Reshaping a minibinder against a cyanobacterial AAA-type ATPase

The target is an AAA-type ATPase core domain-containing protein from Cyanophyceae. Its site is a mostly helical surface, with small and hydrophobic side chains flanked by acidic ones, and the binder is a helical minibinder of 79 residues. All structures and effects described here come from computation, not experiment.

Target sequence: MCKLKEFTYYQNSMTRWFNIAGPCSNDIHYMLSPTVRLPDLEELIQQRSYFVLHAPRQTGKTTAMLSLAKQLTDTRNYAAVMVSVEVGSAFNHDPTAAELAILGAWYNTIEDGLPEELQPPAKQWQQEEPGSRIKAFLRGWSKAINRPIVLFIDEIDSLQDQTLISVLRQLRDGFPNRPENFPTSVGLIGLRDVRDHKVASGGSDRLNTSSPFNIKVASLTMRNFNLAEVGELYQQHTAATGQIFTPEAIETAFYLTQREPWLVNALAKEIAEKIAKDRNIAITKEHILTAK

Starting binder: MKLSKLLSNSKFRIFFKKLFGMVRFFAGKDENGPFDIDPAYLGGIPTREETREIVRELRKDPELRELFKEFLRSAARRQ

Computed backbone of the complex, before any changes:
Amino acid sequence: MCKLKEFTYYQNSMTRWFNIAGPCSNDIHYMLSPTVRLPDLEELIQQRSYFVLHAPRQTGKTTAMLSLAKQLTDTRNYAAVMVSVEVGSAFNHDPTAAELAILGAWYNTIEDGLPEELQPPAKQWQQEEPGSRIKAFLRGWSKAINRPIVLFIDEIDSLQDQTLISVLRQLRDGFPNRPENFPTSVGLIGLRDVRDHKVASGGSDRLNTSSPFNIKVASLTMRNFNLAEVGELYQQHTAATGQIFTPEAIETAFYLTQREPWLVNALAKEIAEKIAKDRNIAITKEHILTAK
Amino acid sequence: MKLSKLLSNSKFRIFFKKLFGMVRFFAGKDENGPFDIDPAYLGGIPTREETREIVRELRKDPELRELFKEFLRSAARRQ
């Protein structure tokens, strides 16, 4: 199997454009490899670790994690998917209603994101007591398929109080049973600094005091693009169309966007589609300043 | 719970397709799901943004939240 960078190169032969709406798709959008900004993440997964991922808004975390899940599944070494707990936040004080809503959303996401042979059995969790059904679901799924599961859980910071405690406790309870009877790695996405987020809210103080999540968890922060990465993204446009960004244009875009992936894409889209549409004209610093 | 009771609430009718999409597994994968629903009503799975809108409406409307909770509990008992 080619390296992730080489896999991305093979896909660059397709027509693509800059994305400003929703997650990127590698087949129609310019994008960077997800591991460039998260170099330790694949090692953590191999070590069967849980981790938390903090990502400022507009860093492209959803795109990166969706792409990584697909890459991991495509290696045939894992069944990897990103799911969300956001629907559970409608019931922050009712963890039993929250976990049913969460499971419904998870089944939908897994049905869309994984081939049938990797999907969970439909009914195994129903016989468990309310408040343990997420744990039962993950256990039954792990036992039913022949690959270790990697689960990225998005929007974990949307949960509060009893619902957050219930979800975290259920994930902790399955940790010793990896990978045969529970996901081999779980990433919790959306937590800021565990110290600041959990301590600053009254619910988080109670969660920390309860120590319901007392396993070691690596903490990662997704950073914004650096200058080379802005250049690499813009050079995908050059490779696809022949239209060049001057070095000064790239530096000016890096400065003006504050490295935020959404703004980096939005600026380039405006220029390539509206200001400098002629592919034979290099994109200059002045084009960048006009598009701001 | 009967679908007719849920649809009698005008707020629920407005968001019915989105709410049903959020839990379509309870209705779609088991032919004996909690409601006798024409498969044509099982529209696409909501996007992330549609899900956020649904959660936003659930947070600000206690009546809608209780109706959805009753639906979830009924669906769990049948399966």
């Amino acid at each position: 199997m080619c390296k992730l960078k080489e896999f991305t190169y093979y896909q660059n032969s397709m027509t693509r454009w800059f994305n400003i709406a929703g997650p990127c798709s590698n087949d129609i959008h310019y994008m960077l490899s997800p591991t460039v900004r998260l170099p330790d993440l694949e090692e953590l997964i191999q070590q069967r670790s849980y981790f938390v991922l903090h990502a400022p808004r507009q860093t492209g975390k959803t795109t990166a994690m969706l792409s990584l899940a697909k890459q991991l599944t495509d290696t045939r070494n894992y069944a990897a998917v990103m799911v969300s707990v956001e629907v559970g936040s409608a019931f922050n004080h009712d963890p039993t209603a929250a976990e049913l809503a969460i499971l419904g959303a998870w089944y939908n996401t897994i049905e869309d994101g994984l081939p049938e042979e990797l999907q969970p059995p439909a009914k195994q969790w129903q016989q468990e007591e309310p408040g343990s059904r997420i744990k039962a679901f993950l256990r039954g799924w792990s036992k039913a398929i022949n690959r270790p599961i990697v689960l990225f859980i998005d929007e974990i910071d949307s949960l509060q109080d009893q619902t957050l405690i219930s979800v975290l406790r259920q994930l902790r309870d399955g940790f010793p049973n990896r990978p045969e009877n529970f996901p081999t790695s779980v990433g919790l996405i959306g937590l800021r600094d565990v110290r600041d987020h959990k301590v600053a809210s009254g619910g988080s103080d109670r969660l920390n005091t309860s120590s319901p999540f007392n396993i070691k968890v690596a903490s990662l922060t997704m950073r914004n693009f650096n200058l080379a990465e802005v250049g690499e993204l813009y050079q995908q446009h050059t490779a696809a169309t022949g239209q060049i960004f001057t070095p000064e244009a790239i530096e000016t875009a890096f400065y003006l966007t504050q490295r935020e992936p959404w703004l980096v894409n939005a600026l380039a889209k405006e220029i390539a589609e509206k200001i400098a549409k002629d592919r034979n004209i290099a994109i200059t610093k002045e084009h960048i300043l006009t598009a701001k | 719970m009967k679908l007719s009771k849920l649809l009698s609430n005008s707020k629920f009718r407005i968001f019915f397709k989105k709410l049903f999409g959020m839990v379509r597994f309870f209705a779609g994968k088991d032919e004996n799901g909690p409601f006798d629903i024409d498969p044509a009503y099982l529209g696409g799975i909501p996007t992330r943004e549609e899900t956020r809108e649904i959660v936003r409406e659930l947070r600000k409307d206690p009546e809608l939240r209780e109706l959805f909770k009753e639906f979830l509990r009924s669906a769990a008992r049948r399966q």

Below, residues numbered up to 79 belong to the binder and higher numbers to the target. Each trial makes substitutions in the template, meaning the best design so far.

Trial 1 combines M22→K, F26→K and R65→V. M22 lies against target V87 and hydrogen-bonds to N108 through the backbone, F26 rests on W125, and R65 on F91. Predicted association is heavily disfavored relative to the template, with no reliable pose. Putting charges at two hydrophobic contacts is a plausible cause, though the substitutions cannot be separated.

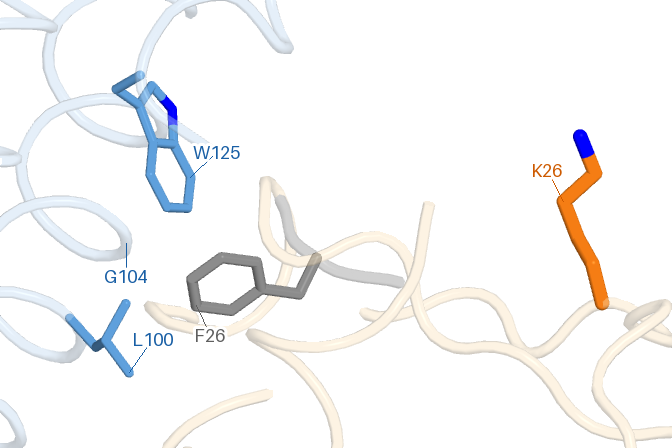
F26→K overlaid on the earlier pose near target L100, G104 and W125, with the old side chain gray, the new one orange and target residues blue. Each close-up shows one of several predicted models, with close polar atoms joined by dashes; the text counts only contacts that most of the models share.

Trial 2 makes F26→L, R59→K, R65→E and Q79→R. Besides the F26 and R65 contacts, this involves R59's hydrogen bond to target S89 and Q79's faint touch on Q126. The variant's modelled binding badly underperforms the template. Its placement is uncertain, leaving no contacts to show which change matters.

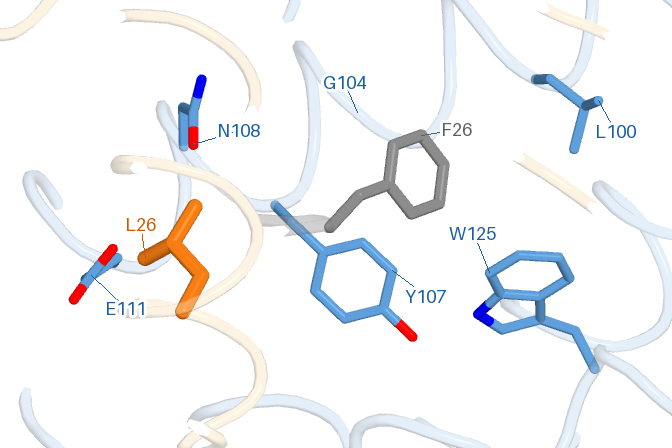
F26→L overlaid on the earlier pose near target L100, G104, Y107 and W125.

Trial 3 brings D30→R, R59→E and Q79→G. Loop residue D30 has no lasting target contact, R59 bonds to S89, and Q79 grazes Q126. This binder is predicted to perform far below the template, without a dependable pose. Reversing the charge at 59 may be unwelcome near an acidic surface, but it is not tested alone.

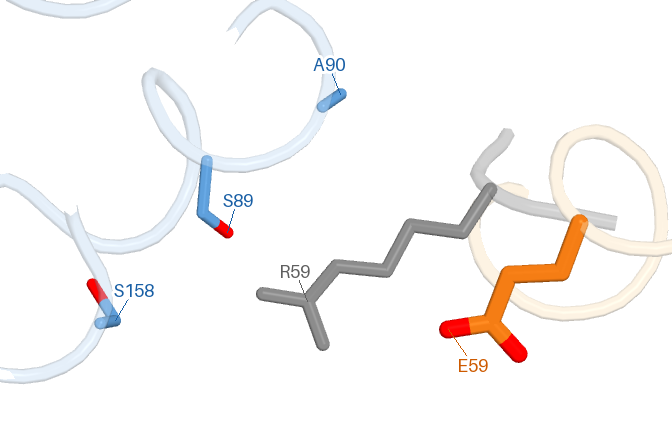
R59→E overlaid on the earlier pose beside target S89, A90 and S158.

Trial 4 is F26→M alone, replacing the helix 2 ring that rests on target W125. According to the structural model, it decreases binding. Methionine reaches L100, G104 and W125, so the patch stays occupied. A flexible chain probably fills it less well than a flat, rigid ring.

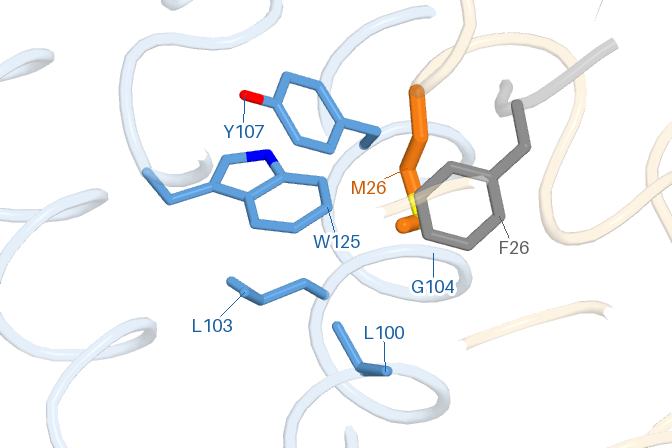
F26→M among target L100, L103, G104, Y107 and W125.

Trial 5 tries R59→T, R65→M and Q79→T, at the residues meeting target S89, F91 and, marginally, Q126. Computed association is strongly disfavored against the template, and no trustworthy pose emerges. Losing two positive charges could matter against this site, but that is only a guess.

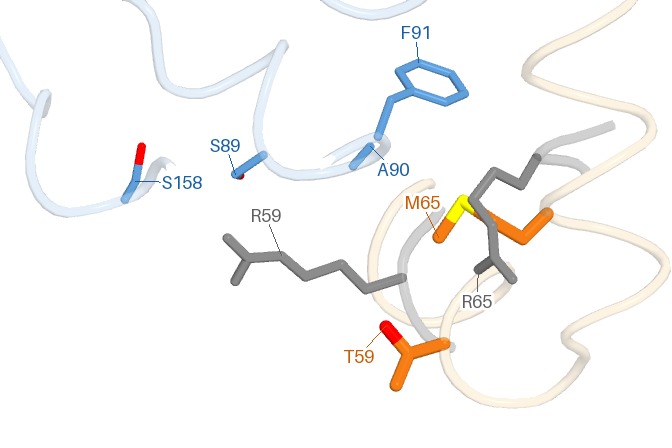
R59→T and R65→M overlaid on the earlier pose near target S89, A90 and F91.

Trial 6 is G21→H, at a helix 2 residue whose backbone hydrogen-bonds to target N108. Predicted binding falls far short of the template's, with no settled pose. The contacts don't explain this, since histidine has the same backbone groups. Its bulk might disturb the binder's own packing.

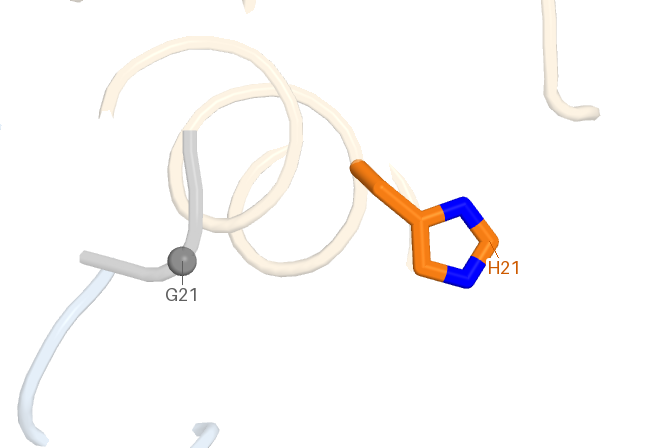
G21→H overlaid on the earlier pose, with no target residue near enough to draw.

Trial 7 is R59→K by itself, changing the helix 3 residue that hydrogen-bonds to target S89. The binder bearing it is predicted to outperform the template and takes its place. Lysine lies against S89, perhaps fitting more easily than arginine's broad tip while keeping the charge. The same substitution appeared in trial 2, where its companions probably masked the benefit.

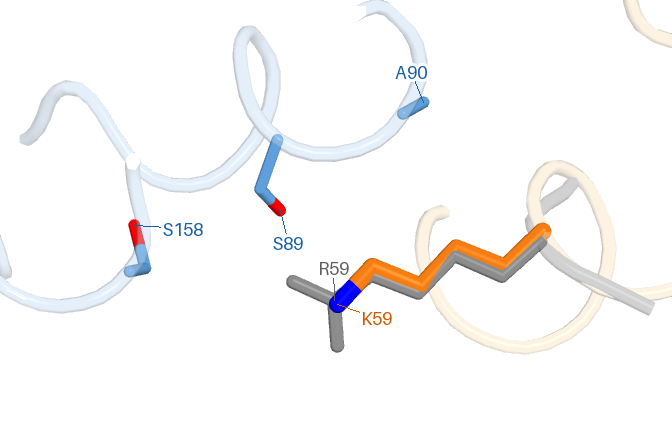
R59→K beside target S89, A90 and S158.

Trial 8 is L58→Y, where leucine sits against target A90. In the model this sharply decreases binding, and the pose becomes unreliable. A long ring with a polar tip likely overfills a space that suits leucine.

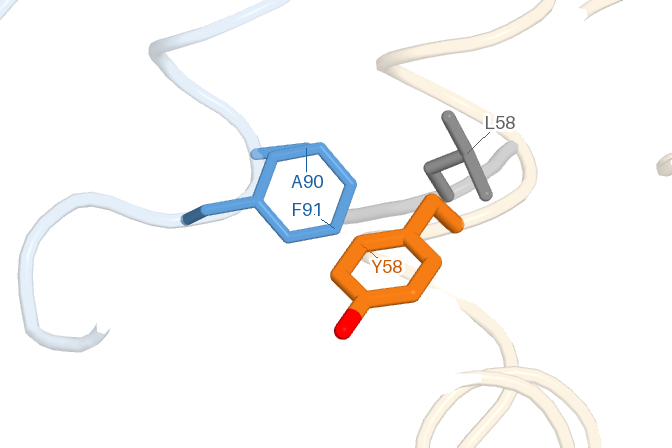
L58→Y near target A90 and F91.

Trial 9 groups F26→L, R52→V, R65→H and R78→W. F26 covers target G104 and W125, R52 lies along E86 and forms salt bridges with E86 and E155, R65 meets F91, and R78 skims Q126. Association is predicted to be much less favorable than the template's, with no credible pose. Valine cannot make R52's salt bridges, which makes it one suspect among several.

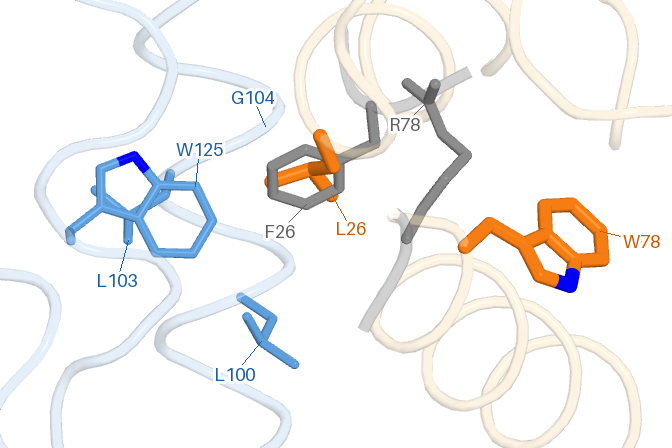
F26→L and R78→W overlaid on the earlier pose near target L100, L103, G104 and W125.

Trial 10 makes R24→H, R52→L and R73→L. R52 holds its salt bridges, while R24 only brushes target N108, and R73 brushes D94 and L100. Modelled binding greatly underperforms the template, and the binder finds no convincing placement. As in trial 9, leaving E86 and E155 without their positive partner is a likely cost, though not an isolated one.

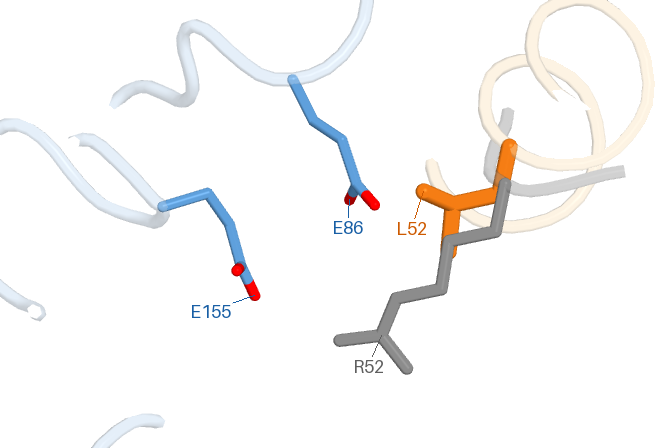
R52→L facing target E86 and E155.

Trial 11 combines F25→A, I45→H and V55→I. F25 leans on target Y107 and A122, loop residue I45 on N108, and V55 on E86 and V87. This binder is predicted to outperform the template, so all three carry forward. A25 meets Y107, N108 and E111, with a backbone hydrogen bond to N108. H45 contacts N108, E111 and D112 and hydrogen-bonds to D112, I55 keeps valine's partners, and F26 gains packing and a backbone hydrogen bond with K123. Alanine may let helix 2 settle closer, and histidine should suit an acidic edge better than isoleucine, but the credit belongs to the set.

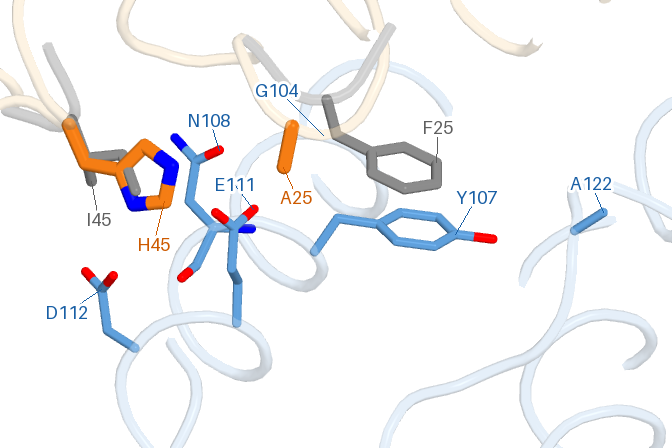
F25→A and I45→H near target Y107, N108, E111, D112 and A122.

Trial 12 is M22→H, at the residue touching target V87 and backbone-bonded to N108. The structural model indicates a large decrease in binding and offers no firm pose. A stiff, polar ring probably cannot replace a pliable hydrophobic chain here, an idea that also fits the lysine in trial 1.

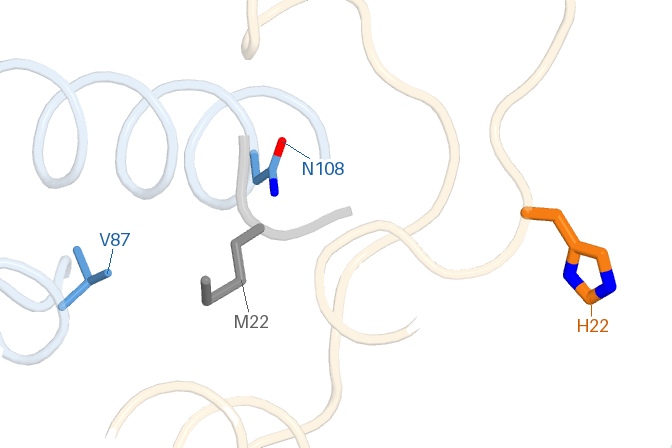
M22→H overlaid on the earlier pose near target V87 and N108.

Trial 13 is I55→M, where isoleucine presses on target E86 and V87. Computed association is strongly disfavored relative to the template, with the pose in doubt. Both valine and isoleucine support an interface here, which suggests that a compact, branched shape matters beyond hydrophobicity.

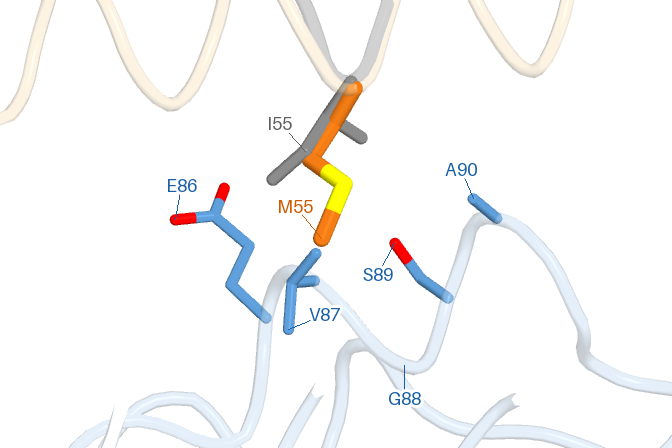
I55→M overlaid on the earlier pose beside target E86, V87, S89 and A90.

Trial 14 tries G21→Y, N32→W and K69→I. G21 has its backbone bond to target N108, N32 has no persistent contact, and K69 lies over F91 and A97 while forming a salt bridge with D94. Predicted binding lags far behind the template, without a reliable pose. Either bulk at 21, as in trial 6, or losing the salt bridge could be responsible.

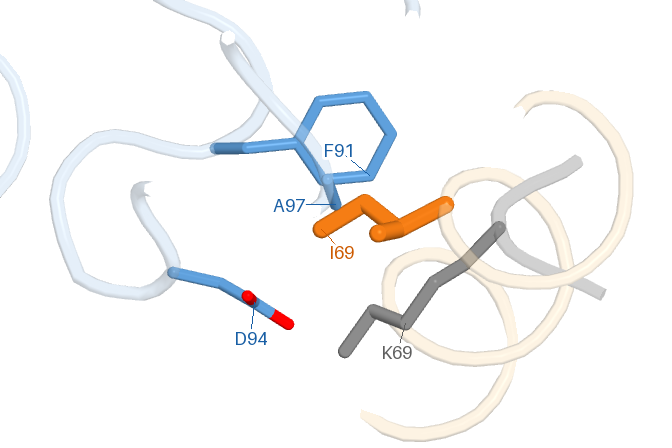
K69→I overlaid on the earlier pose near target F91, D94 and A97.

Trial 15 makes K18→L, F20→S, R73→E and A76→V. K18 and F20 make no regular target contact, R73 grazes L100, and A76 grazes L100 and Q126. The binder is predicted to outperform the template and replaces it. V76 now nestles against L100 and W125, while L18 just reaches N108, S20 stays clear, and E73 still only skims L100. M22 shifts from V87 to G104 and A105, and F26 gains L100, while G21's bond to N108 and V23's contact with G104 disappear. Better filling of the hydrophobic patch is a reasonable explanation, although valine is not tested alone.

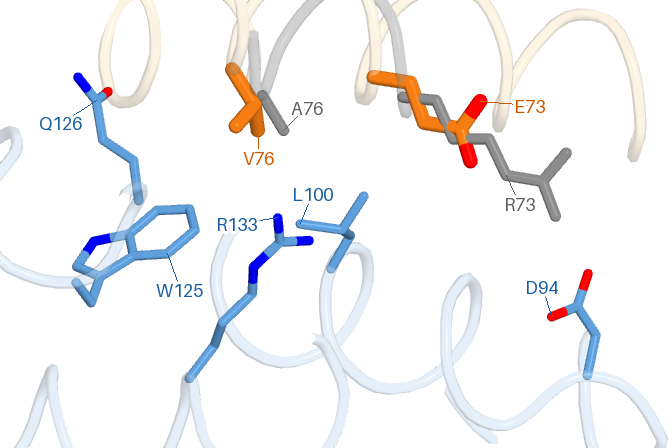
A76→V and R73→E near target D94, L100, W125, Q126 and R133.

Trial 16 returns to F26→M, with the ring now spanning target L100, L103, G104, Y107 and W125. The model again predicts decreased binding. Methionine keeps G104, Y107 and W125 but loses both leucines, and H45 rearranges against E111 and D112. With trial 4, this suggests that the patch prefers phenylalanine's broad face.

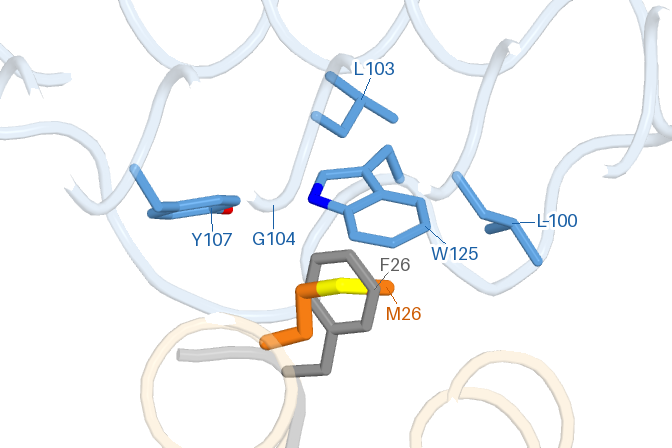
F26→M amid target L100, L103, G104, Y107 and W125.

Trial 17 combines M22→R, A25→V and R65→K. M22 covers target G104 and A105, A25 touches Y107, and R65 rests on F91. Predicted association is heavily disfavored relative to the template. R22 forms a salt bridge with E111, and K65 keeps F91 while hydrogen-bonding to the A90 backbone. However, V25 has no stable contact, and F26 loses L103, G104 and Y107. Helix 2 seems to be displaced, and the new polar bonds apparently do not repay the lost packing.

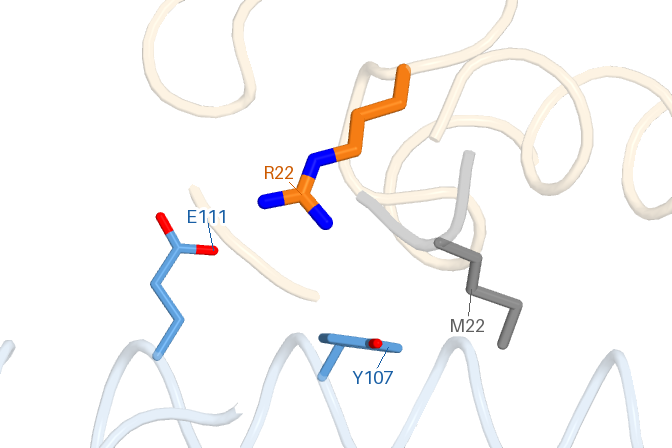
M22→R near target Y107 and E111, with the old binder overlaid on the new pose.

The best design overall is the one from trial 15, carrying K18→L, F20→S, F25→A, I45→H, V55→I, R59→K, R73→E and A76→V. Its predicted binding is far better than the starting design's, and its interface is modelled with confidence.

Final binder: MKLSKLLSNSKFRIFFKLLSGMVRAFAGKDENGPFDIDPAYLGGHPTREETREIIRELKKDPELRELFKEFLESAVRRQ

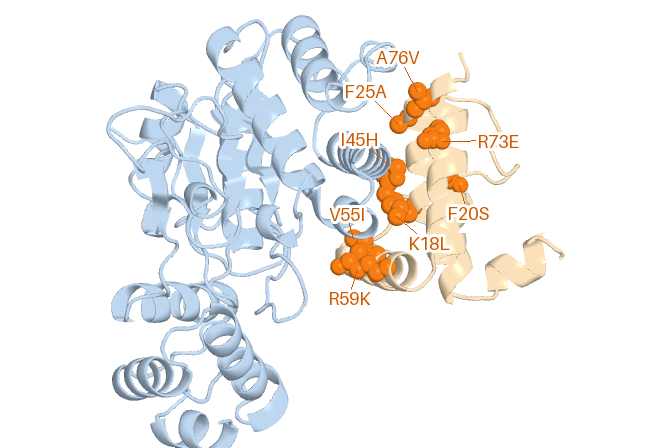
The whole final complex, with the target pale blue, the binder pale orange and side chains that differ from the start as orange spheres.

The predictions favor close hydrophobic coverage of the target helix running from L100 to Y107, along with nearby W125. That means phenylalanine at binder position 26 and methionine at 22, supported by L72 and, on evidence from grouped substitutions, alanine at 25 and valine at 76. Along target E86 to F91, they favor a branched residue at 55, leucine at 58 and lysine at 59, with R65 and F68 against F91.

Around this core, the favored design meets target acids with complementary partners: R48 with D154, R52 with E86 and E155, K69 with D94, and H45 with E111 and D112, although none is tested singly. The predictions argue against bulk at 21, tyrosine at 58, polar or charged residues at 22, and methionine at 26 or 55. More tentatively, they discourage giving up the salt bridges at 52 and 69.